The target is methylated-DNA--protein-cysteine methyltransferase from Vibrionaceae.

Target sequence: MPNFDDQIYAVLIQIPSGKVTTYGDVAKLAGFPRHARHVGKLLGSLPKDSKLPWFRVINSSGMISLKGESFVRQREKLLDDGVEVKENGAVSLRRFKWDGEPA

Starting minibinder sequence: STLEFAQLFVRFRSHPEEYTEEEVRREFREMIERAGDPRRLLAVAERSKELLPSAISEFLYRIVKELVEEELR

Predicted complex (target, then binder):
Amino acid sequence: MPNFDDQIYAVLIQIPSGKVTTYGDVAKLAGFPRHARHVGKLLGSLPKDSKLPWFRVINSSGMISLKGESFVRQREKLLDDGVEVKENGAVSLRRFKWDGEPA
Amino acid sequence: STLEFAQLFVRFRSHPEEYTEEEVRREFREMIERAGDPRRLLAVAERSKELLPSAISEFLYRIVKELVEEELR
């Protein structure tokens, strides 16, 4: 997968504040449409001080898929970003999903 | 597109030994000259520098800024 990480990072950079997308859509936009699981693995391996907006990526059901402390951290970052997140981690894709078009 | 530009910026940042400064300038200039609004590409470079901070990102941003300013003159 040459340049997989770079392509994913470029997509992350483009996700607007206040919007979310899905692991599958990140993979598709990056040119690797069958690699949603690899996107999740890459985002999970980012340093804790990363400035990349990993928290704007949720699953296709509109849910934070992380558990425990990671769930709490992602939910807090989304709320700070202006995205409504229910107690169970649900986000309205109808309201908050990025359409994939640059700002 | 701004995604294509972000992809190029990140590629240069991640693989600095694969490209000369001349090659970097040429590739960026080509995209900037074809842009409908070069200022959008400068905004992408600024965001990329902020989200992926490094000495290389600062260098790339300065190149993009210089080339966009040239284009707008």

All structures and changes in binding described here are computational predictions, and none has been checked by measurement.

## Design 1: Leu3Ala

The Leu3Ala change seems to hurt predicted binding severely. In the starting design, which is the initial reference, Leu3 on binder helix 1 rests against target Ala10 and Val11. With alanine, the binder cannot be placed reliably on the target, probably because a methyl group is too short to cover this hydrophobic patch. Leu3 is retained.

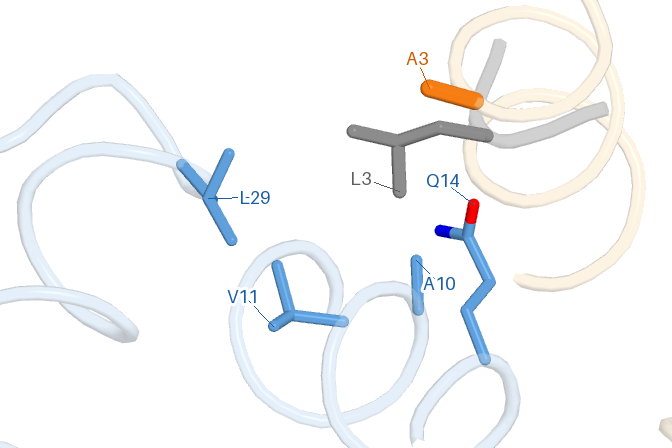
Leu3Ala, with the old side chain in gray, the new one in orange, and target Ala10, Val11, Gln14 and Leu29 in blue. Only one of the repeated predictions is pictured each time, with dashes for its possible hydrogen bonds; the text follows the consensus of the predictions, so the two can differ.

## Design 2: Thr2Ser

With Thr2Ser, predicted binding goes up. Thr2, at the start of binder helix 1, hydrogen-bonds to target Gln14 and lies against target Pro102. Serine, which lacks threonine's methyl group, keeps the proline contact but loses the hydrogen bond in this model, so the contacts do not explain the gain. This design becomes the reference.

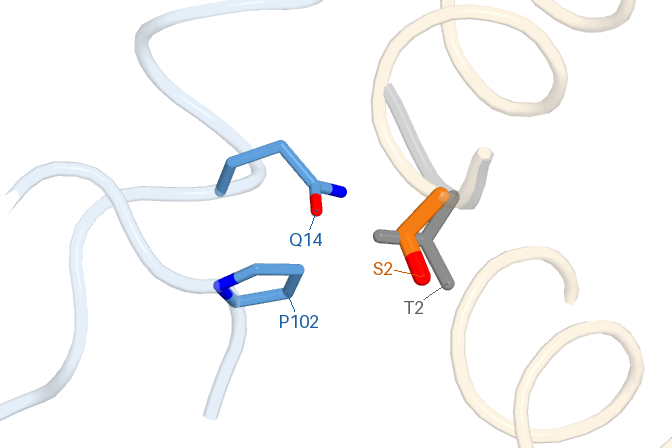
Thr2Ser beside target Gln14 and Pro102.

## Design 3: Ser14Arg

Ser14Arg is predicted to make the binder inferior to the reference. Ser14 on binder helix 1 hydrogen-bonds to target Asp6, whereas arginine forms a salt bridge with Asp6 and lies against both it and target Tyr9. These contacts look favorable and leave the decline unexplained, although replacing an existing hydrogen bond and ordering a long side chain may carry a cost. The reference is unchanged.

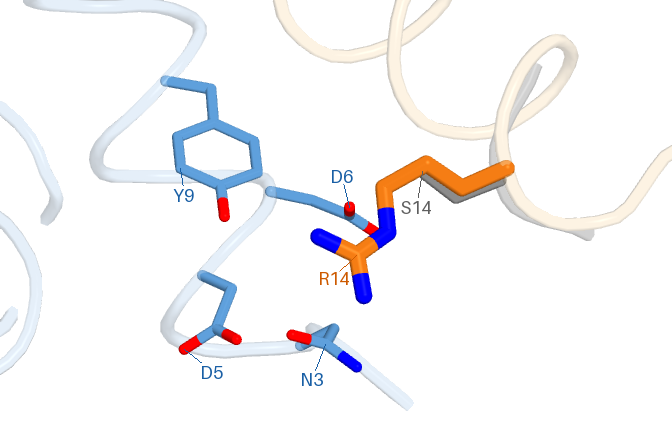
Ser14Arg with target Asn3, Asp5, Asp6 and Tyr9.

## Design 4: Gln7Ile

If Gln7Ile is introduced, binding is expected to stay about the same. Binder Gln7, on helix 1, hydrogen-bonds to the target's own Gln7 and sits against that residue and target Ala10. Isoleucine preserves the packing but cannot form the hydrogen bond, which suggests that the bond contributes little. The edit is not carried forward.

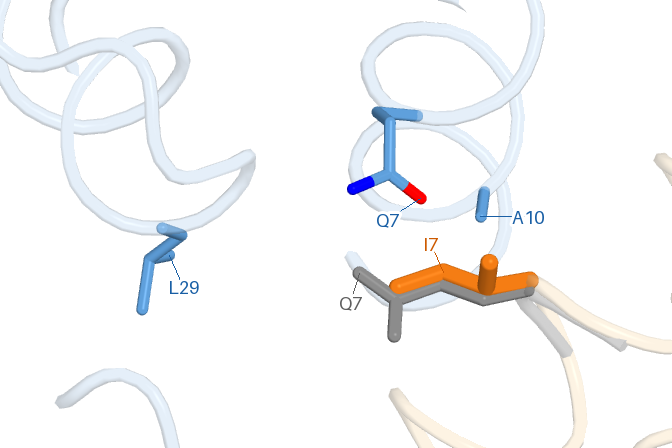
Gln7Ile with target Gln7, Ala10 and Leu29.

## Design 5: Ser48Tyr

For Ser48Tyr, the computed consequence is that binding worsens sharply. Ser48 on binder helix 3 only grazes target Ile13, and the tyrosine variant yields no dependable bound arrangement. A likely reason is that the space around this small residue cannot hold an aromatic ring. The edit is discarded.

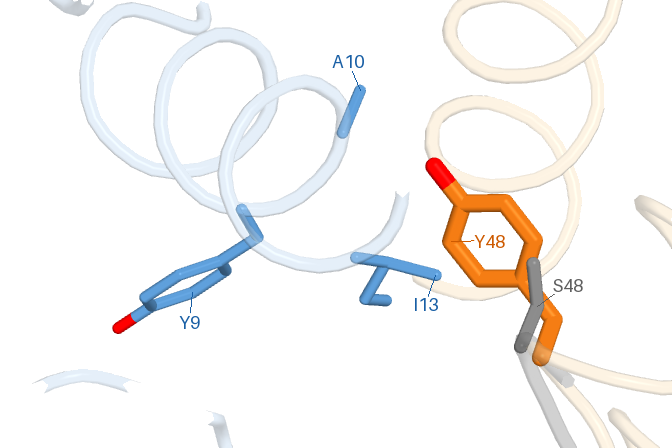
Ser48Tyr with target Tyr9, Ala10 and Ile13.

## Design 6: Gln7Ala/Ser48Ala

The Gln7Ala/Ser48Ala change seems to help predicted binding. Binder Ala7 gives up the hydrogen bond to target Gln7 and now only brushes that residue and target Ala10. Binder Ala48, like the serine before it, makes marginal contact with target Ile13, while binder Val10 loses its contact with target Ala10.

No new contact accounts for the gain. Alanine may stabilize both helices or spare polar groups the cost of partial burial, but neither edit is tested alone, so neither can take the credit. Both enter the reference.

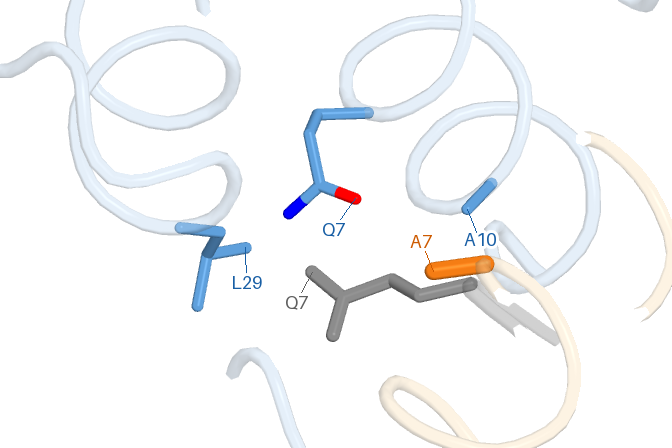
Gln7Ala with target Gln7, Ala10 and Leu29.

## Design 7: Val10Arg

With Val10Arg, predicted binding goes down steeply. Val10 on binder helix 1 nestles against target Asp6 and Tyr9, and no trustworthy complex emerges with arginine in its place. Although arginine could in principle pair with the aspartate, it is probably too large for a site so close to the target helix. Val10 stays.

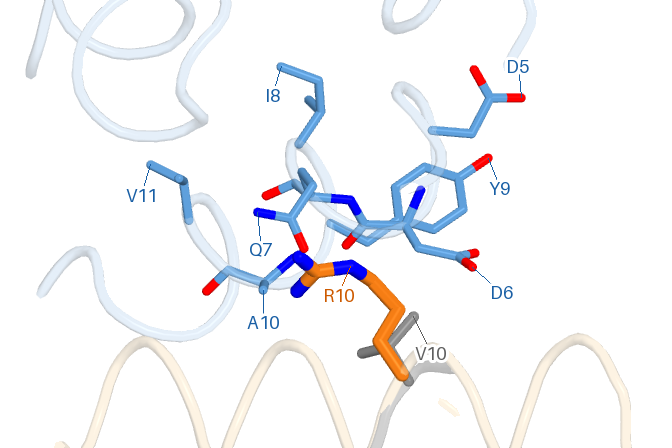
Val10Arg, laid onto the earlier design's pose, with target residues Asp5 through Val11.

## Design 8: Arg11His

In terms of predicted binding, Arg11His makes the binder superior to the reference. Arg11 on binder helix 1 has only glancing contact with target Asp6. Histidine hydrogen-bonds to Asp6 and to the backbone of target Met1, and fits against target Met1 and Pro2. Nearby, binder Ala7 gains contact with target Pro2, while binder His15 loses its hydrogen bond to Asp6.

The compact ring, able to donate and accept hydrogen bonds, appears well suited to bridging the target's N-terminus and the adjoining helix. This design becomes the reference.

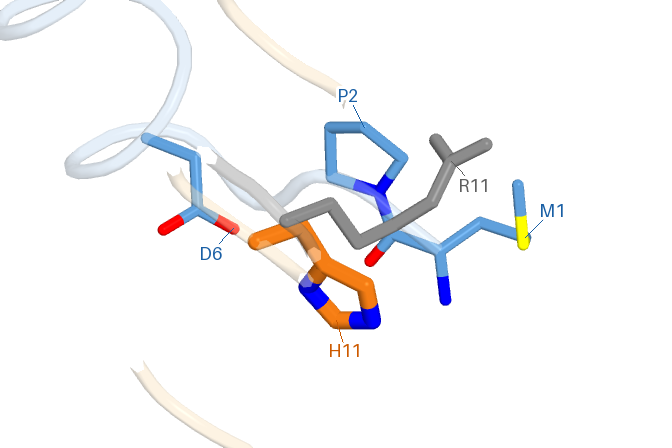
Arg11His with target Met1, Pro2 and Asp6.

## Design 9: Arg40Met

If Arg40Met is introduced, modelled binding remains about level. In this reference, Arg40 on binder helix 3 only skims Pro102 and Ala103 at the target's C-terminus, and methionine does likewise. The positive charge therefore seems to matter little at this edge of the interface. The reference keeps Arg40.

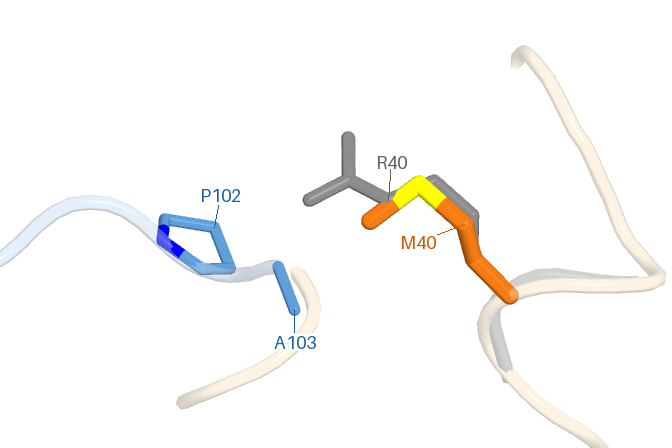
Arg40Met near target Pro102 and Ala103.

## Design 10: Leu51Lys

For Leu51Lys, the prediction is that binding worsens greatly. Leu51 on binder helix 3 makes a hydrophobic contact with target Ile13. Lysine still reaches Ile13 but brings a positive charge close to target Arg56. Repulsion, together with a poorer match to the nonpolar surface, plausibly explains the loss. Leu51 is retained.

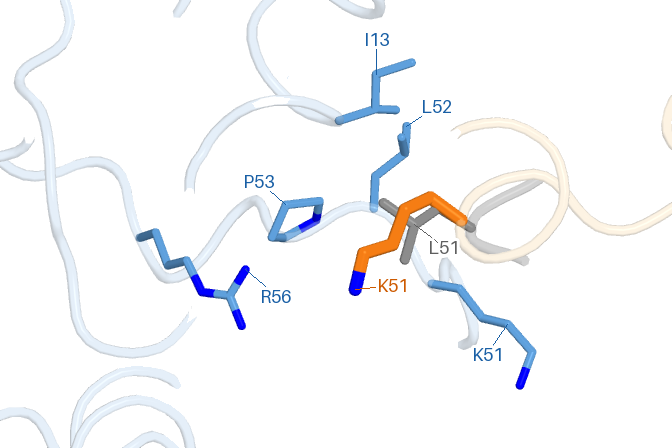
Leu51Lys with target Ile13, Lys51, Leu52, Pro53 and Arg56.

## Design 11: Ser14Arg

The Ser14Arg change, made on the current reference, seems to help predicted binding. Binder Ser14 by now has only slight contact with target Asp6. Arginine forms a salt bridge to that residue and lies along target Tyr9.

The same edit lowers predicted binding in Design 3, where serine has a hydrogen bond to give up. With Gln7Ala, Ser48Ala and Arg11His in place, that bond is already absent, so the salt bridge may now be a net addition. Which earlier edit makes the difference is not established. Arg14 joins the reference.

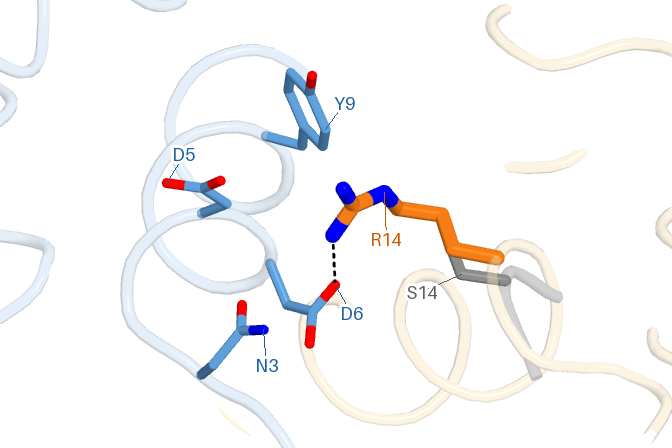
Ser14Arg alongside target Asn3, Asp5, Asp6 and Tyr9.

## Design 12: His11Ser/Glu27Arg

With His11Ser/Glu27Arg, predicted binding stays put. Binder Ser11 keeps the hydrogen bond to target Asp6 and the contact with target Pro2, but loses histidine's interactions with target Met1 and its packing against Asp6. On binder helix 2, Glu27 touches Met1, whereas Arg27 has no lasting contact with the target.

Elsewhere, binder His15 regains its hydrogen bond to Asp6 and binder Leu52 meets target Tyr9. The backbone hydrogen bond from binder Ser2 to target Gln14 disappears, as do the contacts of binder Ala7 with target Gln7 and binder Leu8 with target Pro2. Gains and losses may cancel, though the effects of the two edits cannot be separated. Neither is kept.

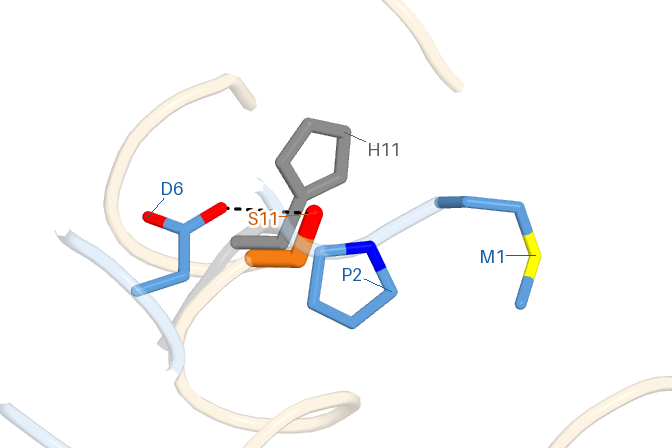
His11Ser with target Met1, Pro2 and Asp6.

## Design 13: His11Leu

His11Leu is predicted to make the binder far inferior to the reference. Leucine cannot reproduce the hydrogen bonds from binder His11 to target Asp6 and the Met1 backbone, and the variant has no well-defined position on the target. Serine is tolerated here alongside Glu27Arg, and the original arginine also supports a modelled complex, so the site appears to need a polar side chain. His11 remains.

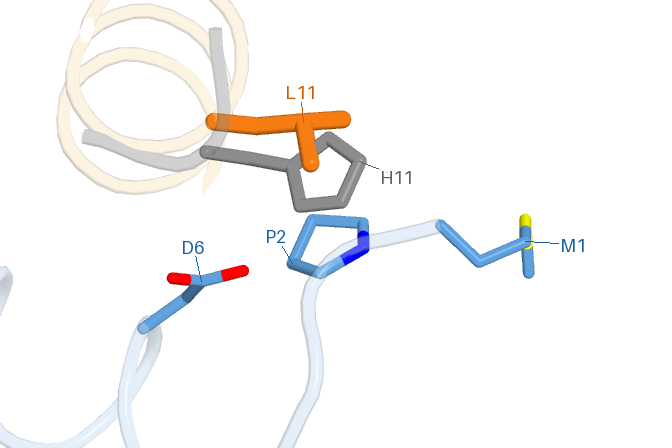
His11Leu with target Met1, Pro2 and Asp6.

## Design 14: Ser2Asp

If Ser2Asp is introduced, binding is expected to be essentially unchanged. In this reference, binder Ser2 contacts target Pro102 and hydrogen-bonds through its backbone to target Gln14. Aspartate keeps only the proline contact. Binder Leu8 also loses touch with target Pro2, and binder Arg40 loses a hydrogen bond to the backbone of target Ala103. These interactions seem to be dispensable, and the edit is not adopted.

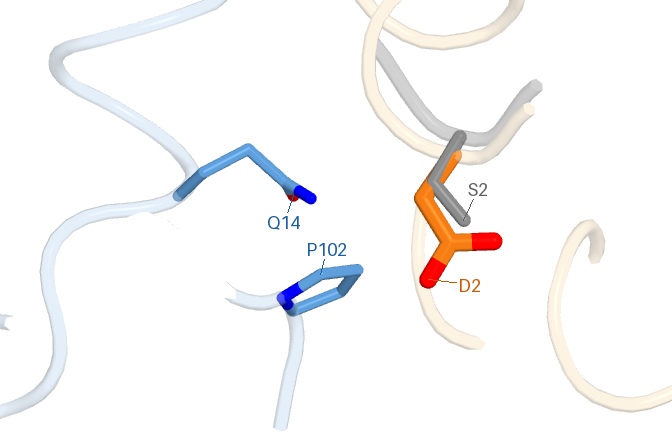
Ser2Asp beside target Gln14 and Pro102.

## Design 15: Arg40Gln

For Arg40Gln, the computed result is that binding holds. Binder Arg40 here hydrogen-bonds to the backbone of target Ala103, while glutamine finds no consistent partner on the target. The contact between binder Leu8 and target Pro2 is also lost. As with Arg40Met, the result suggests that this link to the target's C-terminus adds little. The reference stands.

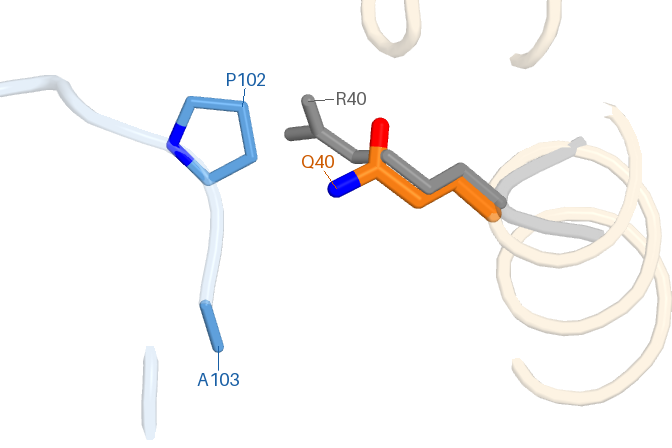
Arg40Gln near target Pro102 and Ala103.

## Design 16: Ser2Ala/Val44Thr

The Ser2Ala/Val44Thr change seems to do next to nothing to predicted binding. Binder Ala2 loses the contact with target Pro102 but keeps the backbone hydrogen bond to target Gln14, which requires no side-chain hydroxyl. At position 44 on binder helix 3, valine and the similarly shaped threonine both make only faint contact with Gln14. The pair is probably tolerated because both edits are modest, and neither is carried forward.

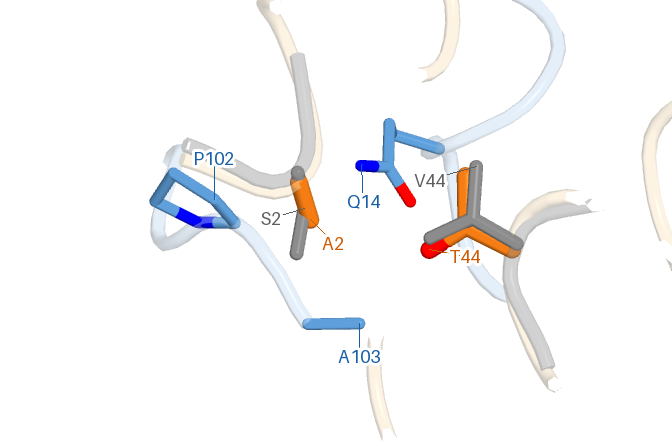
Ser2Ala/Val44Thr with target Gln14, Pro102 and Ala103.

## Final design

The best design overall is Design 11, which carries Thr2Ser/Gln7Ala/Arg11His/Ser14Arg/Ser48Ala. It is predicted to bind far better than the starting design, and its interface is modelled with confidence.

Final sequence: SSLEFAALFVHFRRHPEEYTEEEVRREFREMIERAGDPRRLLAVAERAKELLPSAISEFLYRIVKELVEEELR

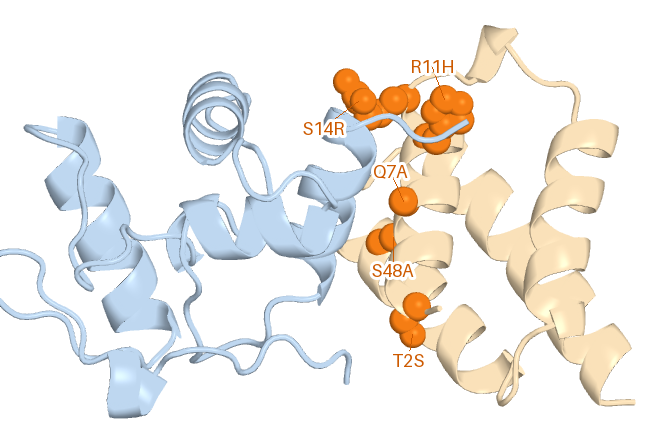
The whole final complex, with the target in pale blue, the binder in pale orange and the side chains that differ from the start as orange spheres.

## What the predictions favor

The predictions favor a binder whose helix 1 fits closely along the target helix spanning Asp6 to Gln14, with helix 3 covering target Ile13. The key nonpolar contacts appear to be binder Leu3 on target Ala10 and Val11, binder Val10 on target Tyr9, and binder Leu51 on target Ile13. Alanines at binder positions 7 and 48 are favored as a pair. Binder Ala6, Tyr19, Arg47, Leu52 and Pro53 also meet the target, but their importance is untested.

Around target Asp6 and the N-terminus, the models prefer polar partners. Binder position 11 suits a compact hydrogen-bonding residue such as histidine. Position 14 benefits from a salt-bridging arginine, but only in the later background, so an edit rejected once can merit another test after its surroundings change. Binder position 2 favors serine over threonine and also accepts aspartate, while position 40 tolerates both methionine and glutamine.

The predictions argue against shortening binder Leu3 to alanine, placing bulky side chains at positions 10 or 48, putting a purely hydrophobic residue at position 11, and bringing a positive charge at position 51 close to target Arg56.